Biochemist: The target is a putative epoxide hydrolase from Erythrobacteraceae: MRKPEDVVDAMIAACNARDIESALACFDEDVFYHNVPLEPVTGHAGVRAVLEPFLGAAQEVDWVVHKSVSNGVDCVMNERTDRFLMPKGWAEMPVMGVFEVKDGKISAWRDYFDLAAAKPLLEG

The starting minibinder is: SDSDRWFHYLFTYISLAIMVFQIDKMLDSAGDDDDEDDIQRLRRLRDILEALAGEAREAMKSLR

Predicted structure:
């Protein structure tokens, strides 16, 4: 049985390689994916609708895991800095992630972060 | 800052992409008993949101 933290690590490695198909392979087909400041999505199509922009928007992706804990069965939590290479340099977002893992696949993923950097342009 | 604006465009793009995804799910589940005027309004809304998502994506790519 693959440990739940190894499944999550494989998914993050796929994202760092900007390999959407390998990332999708880590998820249950009915996965719940929620970037908590936004609306949730479900299924591989939902994950692709969100991950593809995250992975495709930058020249490089470097999601750095600082701490990771697991109950060894079905839950992983990690503290990350998600780094994205823009033309002028790296953009970084501190993130706390919660993952549920069932039958060797991620069945739920919730990321908590501060959306303050995405203020409406028109308020400027 | 360029980083703040980049994340702003990124999350705007993702939010619009999620709306398009949800509308596509509604359209895929539509049957013969659904109101054709509602279906056409959903298709028009989808096209507008997709165009806006495209603008956000292009703005994000052009930031320096």
């Amino acid at each position: 049985m693959r440990k739940p933290e190894d499944v999550v690590d494989a998914m993050i490695a796929a994202c760092n390689a900007r390999d959407i198909e390998s990332a999708l392979a880590c998820f249950d087909e009915d996965v719940f994916y929620h970037n908590v400041p936004l609306e949730p999505v479900t299924g591989h199509a939902g994950v692709r609708a969100v991950l593809e922009p995250f992975l495709g928007a930058a020249q490089e992706v470097d999601w750095v895991v600082h701490k990771s804990v697991s109950n060894g069965v079905d839950c992983v939590m990690n503290e990350r800095t998600d780094r994205f290479l823009m033309p002028k340099g790296w953009a970084e977002m501190p993130v706390m992630g919660v993952f549920e893992v069932k039958d060797g696949k991620i069945s739920a993923w919730r990321d908590y972060f501060d959306l303050a950097a995405a203020k409406p342009l028109l308020e400027g | 800052s360029d980083s703040d604006r980049w994340f702003h465009y990124l999350f705007t793009y993702i939010s619009l992409a999620i709306m398009v995804f949800q509308i596509d799910k509604m359209l895929d589940s539509a049957g013969d008993d659904d109101d054709e005027d509602d279906i056409q309004r959903l298709r028009r809304l989808r096209d507008i949101l997709e165009a806006l998502a495209g603008e956000a994506r292009e703005a994000m790519k052009s930031l320096r």

Structural biologist: All the structures and binding outcomes we discuss are computed, not measured.

Biochemist: In the first round, does F11->Y/M60->G in the binder improve or worsen binding?

Structural biologist: It greatly worsens predicted binding, leaving no reliable pose. Binder F11 sits against target F54, M93, F113 and L115, and binder M60 against target A57. A hydroxyl may suit that greasy patch poorly, and glycine may loosen the second helix.

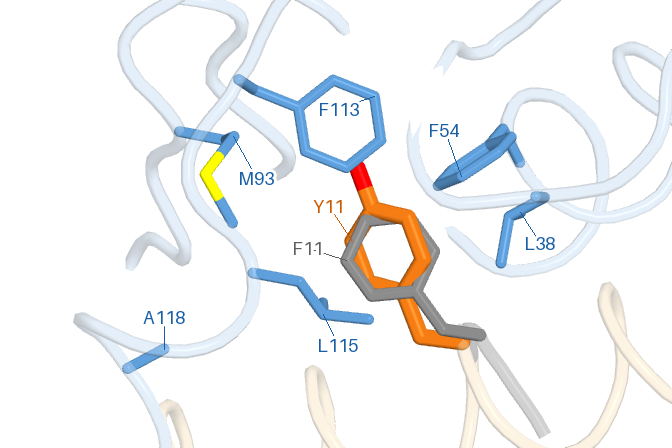
F11->Y near target F54, M93 and F113, with the old side chain gray, the new one orange and target residues blue. Each close-up shows one of several predicted models, with close polar atoms joined by dashes; the discussion ignores those that don't recur across predictions.

Biochemist: What happens to binding with S15->F/Q22->M?

Structural biologist: It likely drops sharply, and the binder's placement becomes uncertain. Methionine cannot keep binder Q22's hydrogen bond to the target's P40 backbone, and phenylalanine may crowd the spot where serine grazes target L38.

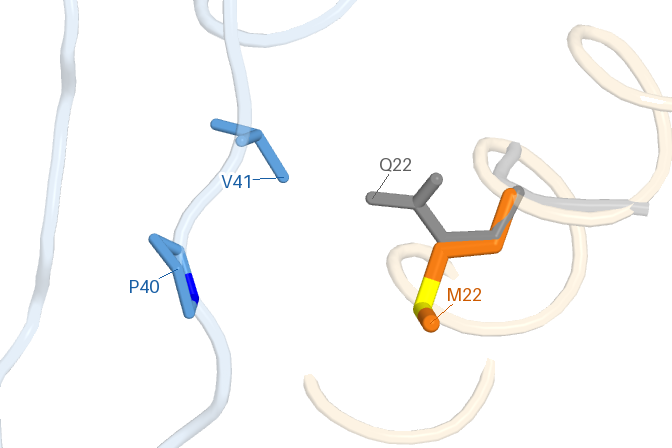
Q22->M beside target P40 and V41.

Biochemist: Does A17->S/R64->N make the binder less effective?

Structural biologist: No, it is predicted to be more effective, and becomes the parent. Serine still brushes target A49 and adds P53. Asparagine trades a backbone hydrogen bond with target K88 for light contact with P87 and K88. These contacts don't explain the gain.

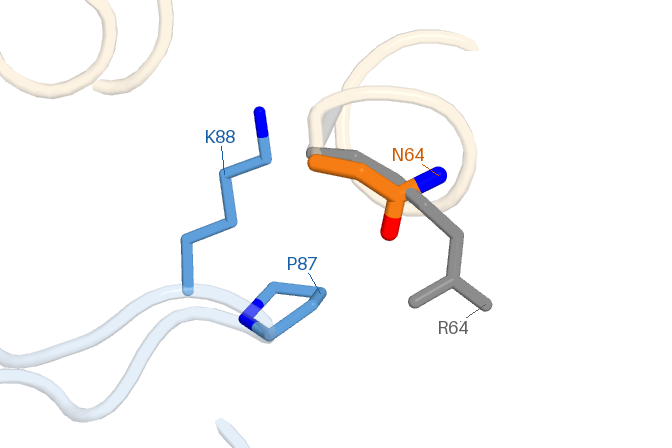
R64->N beside target P87 and K88.

Biochemist: Is the target bound less tightly after D4->S/M60->E?

Structural biologist: Yes, far less tightly in the model, with no dependable pose. Binder D4 only skims target A117 and A118. Glutamate puts a charge where methionine covers target A57, which may be costly.

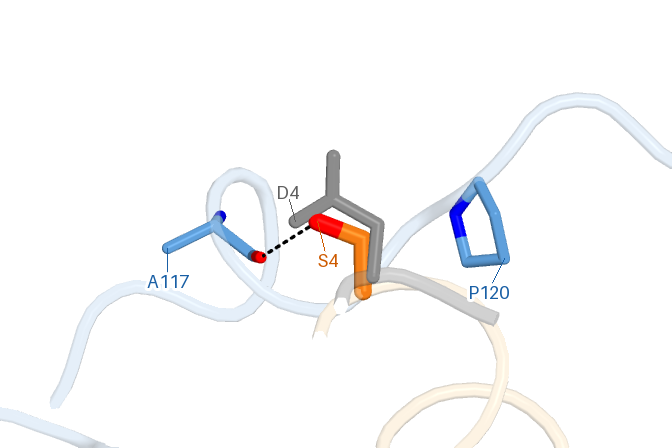
D4->S near target A117 and P120.

Biochemist: Does S3->M/F7->Y outperform the parent?

Structural biologist: No, it is predicted to underperform badly, without docking convincingly. Binder F7 nestles against target F84, A91, E92, M93 and A118, while binder S3 grazes target M86 and A91. Enlarging both may overfill that corner.

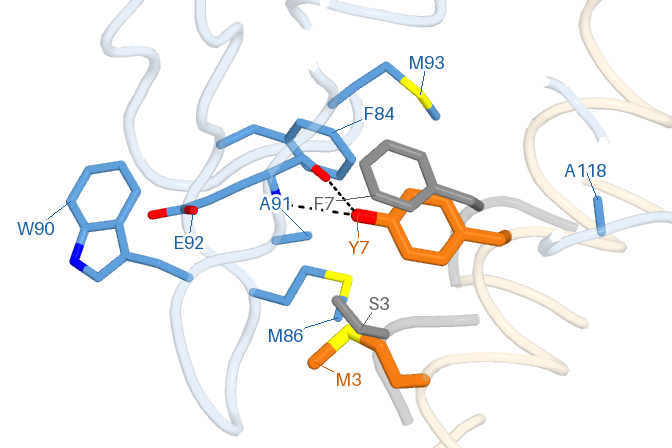
S3->M/F7->Y among target F84, M86, A91 and M93.

Biochemist: Can you tell me whether L10->G/F21->R helps or hurts?

Structural biologist: It hurts predicted binding severely, and no clear pose emerges. Glycine removes the side chain covering target P53 and F54, and arginine brings charge where a ring lies on target V41, T42, A45 and G46. Both plausibly sacrifice hydrophobic packing.

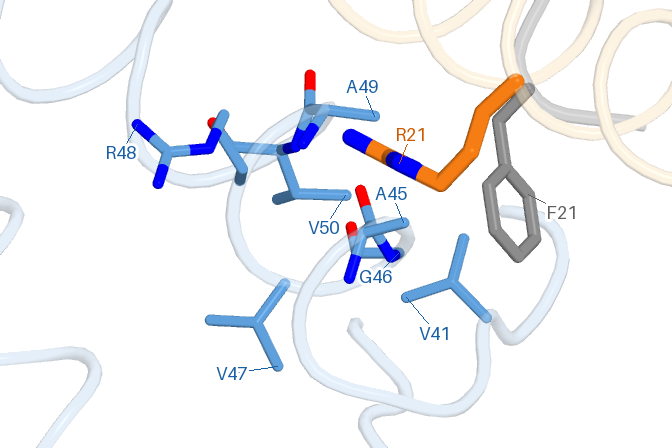
F21->R overlaid on the parent's pose, near target V41, A45 and G46.

Biochemist: How does binding respond to D4->M/W6->M?

Structural biologist: It likely falls steeply, with no trustworthy pose. Binder D4 makes little contact, but binder W6 spans target A57, A58, F84, M86 and A91, a surface perhaps too broad for methionine.

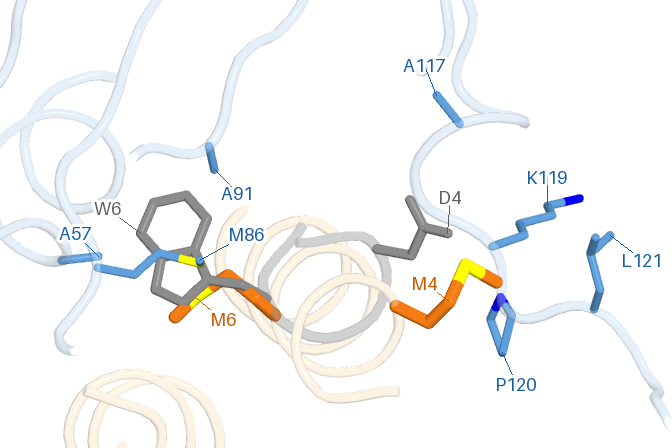
D4->M/W6->M overlaid on the parent's pose, near target A57, M86 and A117.

Biochemist: Does F11->Y/Q22->V render the binder less effective?

Structural biologist: Yes, much less in the prediction, which cannot place it reliably. Binder Q22 only brushes target E39 in this parent. The hydroxyl near target F54 and M93 is again a suspect, though valine also favors helices less than glutamine.

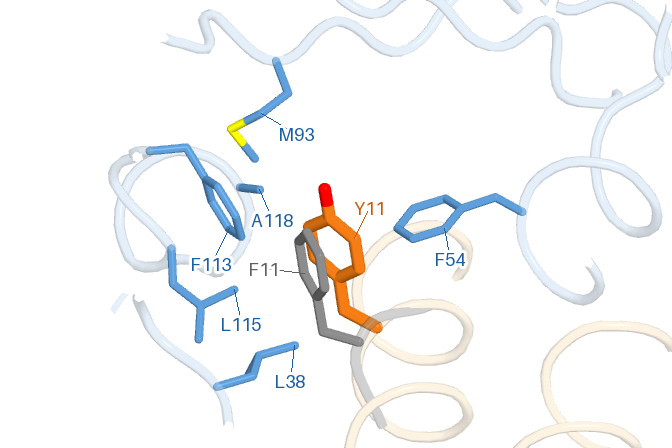
F11->Y among target F54, M93 and L115.

Biochemist: Is the target held less tightly after I14->V/D24->N?

Structural biologist: No, more tightly by prediction, so both mutations carry forward. Valine keeps isoleucine's contacts with target L38, V50, P53 and F54, while binder position 24 has no steady partner either way. Binder S17 gains a hydrogen bond to the target's A49 backbone, perhaps because the helix settles differently.

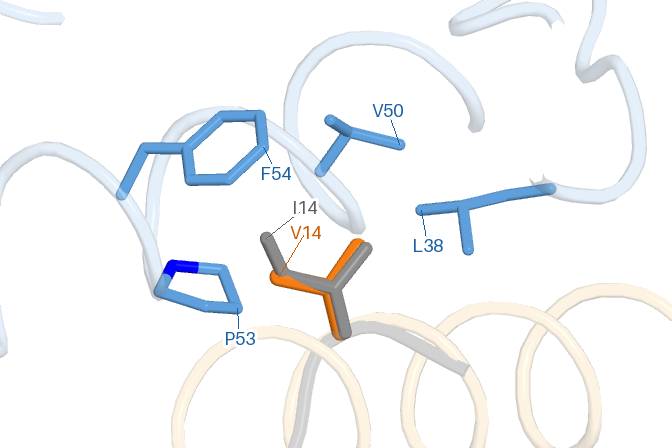
I14->V against target L38, V50, P53 and F54.

Biochemist: Does L10->V/I18->L bind better than this parent?

Structural biologist: No, modelled binding is far worse and the pose uncertain. Binder L10 rests on target F54, and binder I18 on target V41 and V50. Both replacements stay hydrophobic, so reach and branching probably matter.

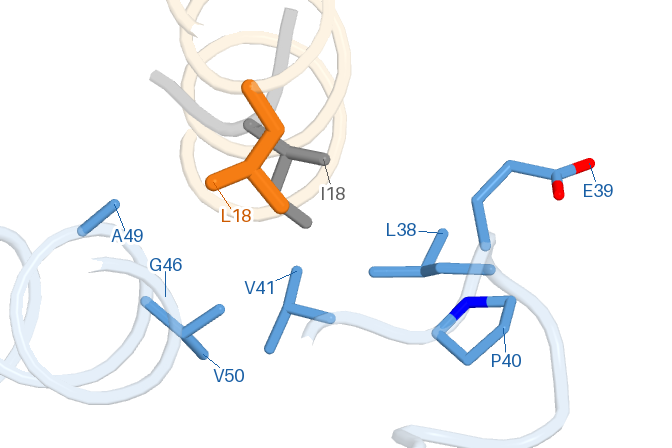
I18->L near target L38, V41 and V50.

Biochemist: Does Y13->L/V14->I improve or worsen binding?

Structural biologist: Neither; it looks neutral in the model, so the parent stays. Leucine meets target P53 as tyrosine does, and isoleucine keeps valine's partners. That cautions against crediting valine alone for the earlier gain.

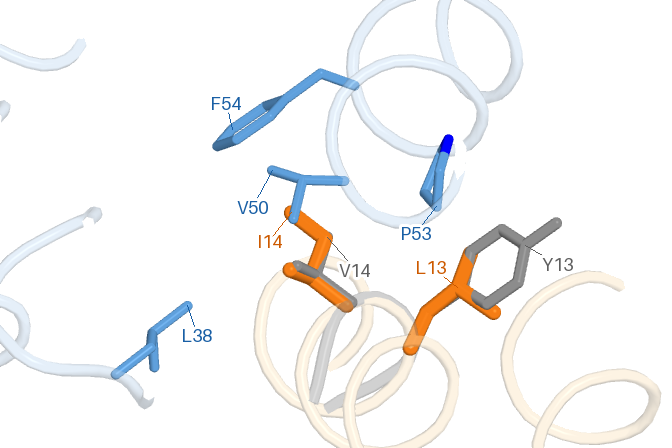
Y13->L/V14->I beside target L38, V50, P53 and F54.

Biochemist: What happens with F7->Y/F11->Q?

Structural biologist: Binding likely plummets, with no settled pose. Both binder phenylalanines press on target M93 and its mostly nonpolar surroundings, where added polar groups may lose water without finding partners.

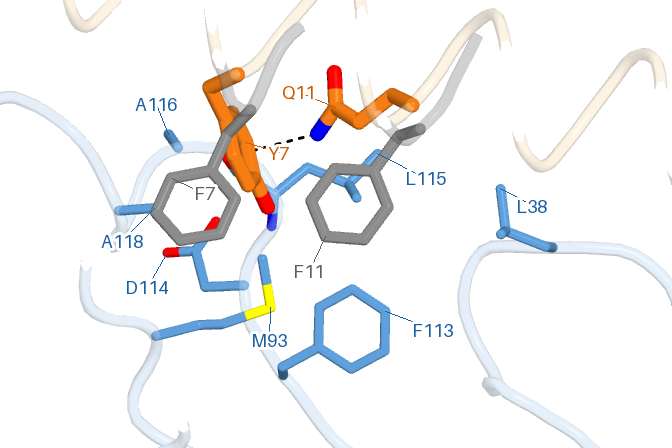
F7->Y/F11->Q near target M93, F113 and L115.

Biochemist: Does S17->W/F21->Q weaken the binder?

Structural biologist: Yes, greatly, in a prediction that gives no credible complex. Tryptophan replaces the small serine bonded to the target's A49 backbone, and glutamine replaces the ring covering target V41, A45, G46 and A49. Crowding and lost packing could both contribute.

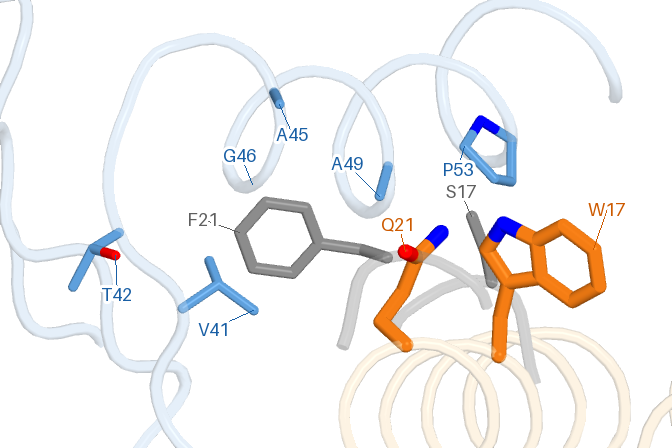
S17->W/F21->Q near target V41, A45 and A49.

Biochemist: Is the target bound less tightly after F11->Y/F21->H?

Structural biologist: Yes, much less tightly, as computed. Tyrosine keeps phenylalanine's partners, so any hydroxyl penalty isn't evident from contacts. Histidine loses target V41, and binder S17 loses its hydrogen bond. Those losses may outweigh binder W6's added contact with target A91.

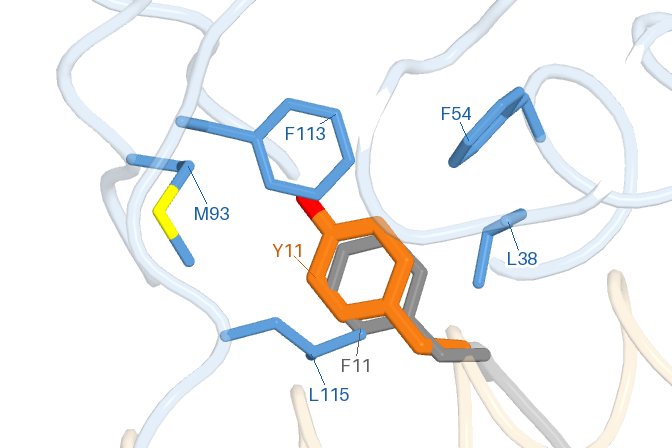
F11->Y among target F54, M93, F113 and L115.

Biochemist: Does F7->K/I18->H outperform the parent?

Structural biologist: No, it is expected to bind far worse, and its placement is unresolved. Lysine brings charge toward target F84 and M93, and histidine brings polarity toward target V41 and V50. Both patches probably prefer hydrocarbon.

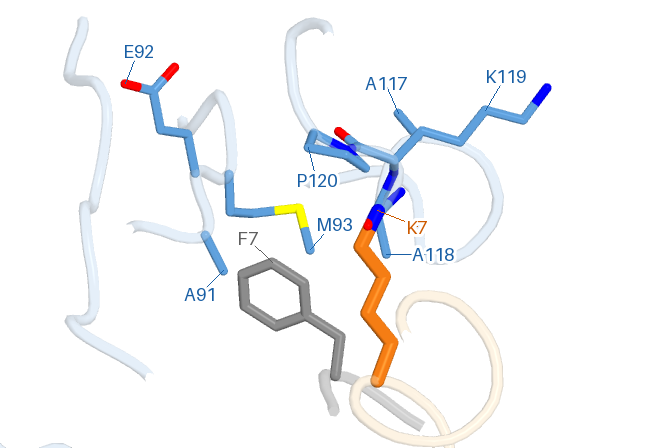
F7->K overlaid on the parent's pose, near target A91, E92 and M93.

Biochemist: Can you tell me whether S3->V/S15->E improves or worsens binding?

Structural biologist: It improves predicted binding and becomes the parent. Valine turns a glancing contact with target A91 into real packing. Glutamate still skims target L38, plus P120 and L121, and binder F11 gains target L38 and A118. The added nonpolar contact may explain it, but neither mutation is tested alone.

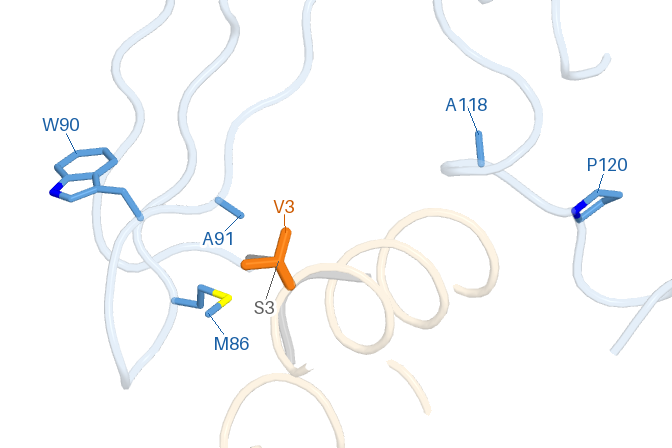
S3->V near target M86, W90 and A91.

Biochemist: What happens to binding with W6->F/Q22->H?

Structural biologist: It likely stays put, and the parent is kept. Phenylalanine retains target F84 and M86, exchanging A58 for A57 and A91. Histidine hydrogen-bonds to the backbone of target P40, which glutamine only grazes. Elsewhere, gains such as binder D2's salt bridge with target K88 may offset packing lost by binder Y13 and F21.

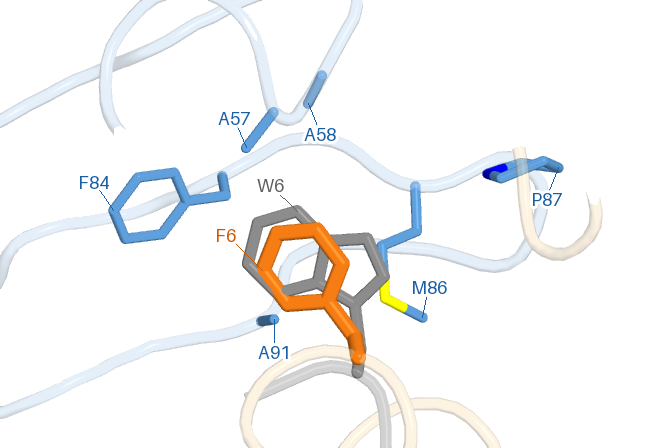
W6->F among target A57, F84, M86 and A91.

Biochemist: Does F21->A/Q22->R make the binder less effective?

Structural biologist: Yes, it is predicted to be less effective. Arginine gains a salt bridge with target E39 and a hydrogen bond to the target's P40 backbone, and binder D2, E15 and I18 add contacts too. But alanine merely brushes target A49, giving up V41, A45 and G46. The gains apparently cannot replace the ring.

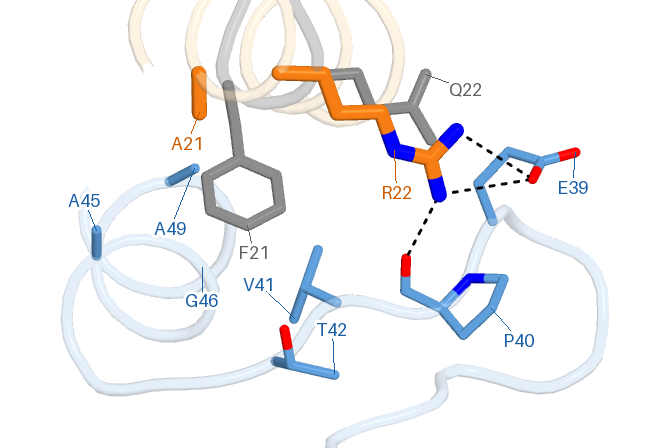
F21->A/Q22->R near target E39, P40, V41 and A49.

Biochemist: Does F11->Y/F21->I outperform the parent?

Structural biologist: No, predicted binding is far poorer, with no reliable pose. Isoleucine is hydrophobic but may not lie across target A45 and G46 as a flat ring does, and tyrosine again brings a hydroxyl toward target F54 and M93.

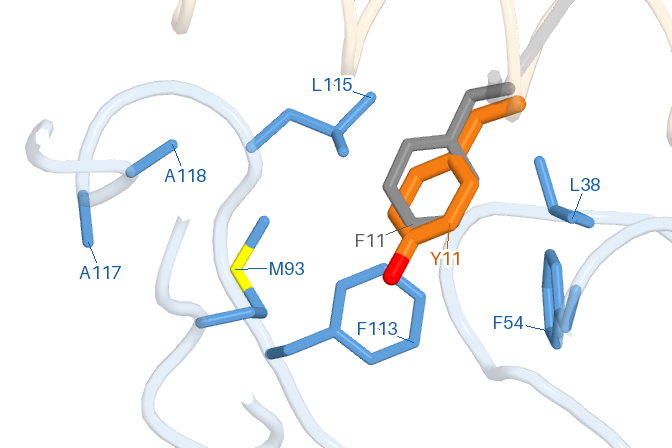
F11->Y near target L38, F54, M93 and F113.

Biochemist: Which design is best overall?

Structural biologist: The one carrying S3->V/I14->V/S15->E/A17->S/D24->N/R64->N, predicted to bind far better than the start: SDVDRWFHYLFTYVELSIMVFQINKMLDSAGDDDDEDDIQRLRRLRDILEALAGEAREAMKSLN

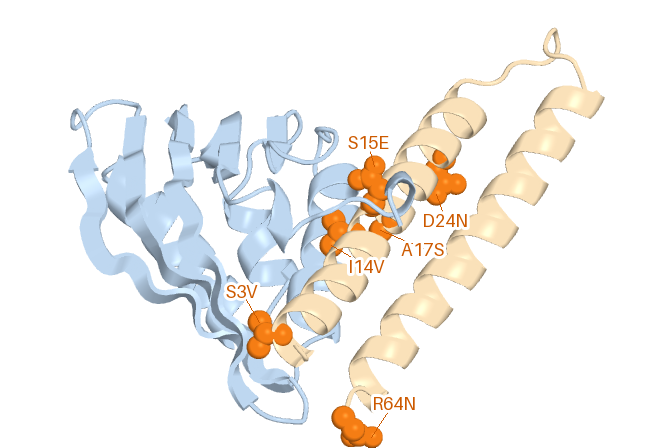
The final complex, with the target pale blue, the binder pale orange and side chains that differ from the start as orange spheres.

Biochemist: What does this target want from a binder?

Structural biologist: The predictions favor a closely fitted hydrophobic face on the first helix. Binder F7 and F11 cover the patch around target M93, binder L10, V14 and I18 follow target F54, V50 and L38, and binder F21 lies over target V41, A45 and G46. From the second helix, binder M60 covers target A57.

On the binder, they also favor an aromatic at 6, valine at 3, valine or isoleucine at 14, and a small hydrogen-bond donor at 17, while 13 accepts tyrosine or leucine. Mutations come in pairs here, so individual preferences are inferences. Still, the predictions argue against polar groups at 7, 11 or 21, even tyrosine's hydroxyl at the first two, against reshaping 10 and 18, and against trading ring packing for a salt bridge.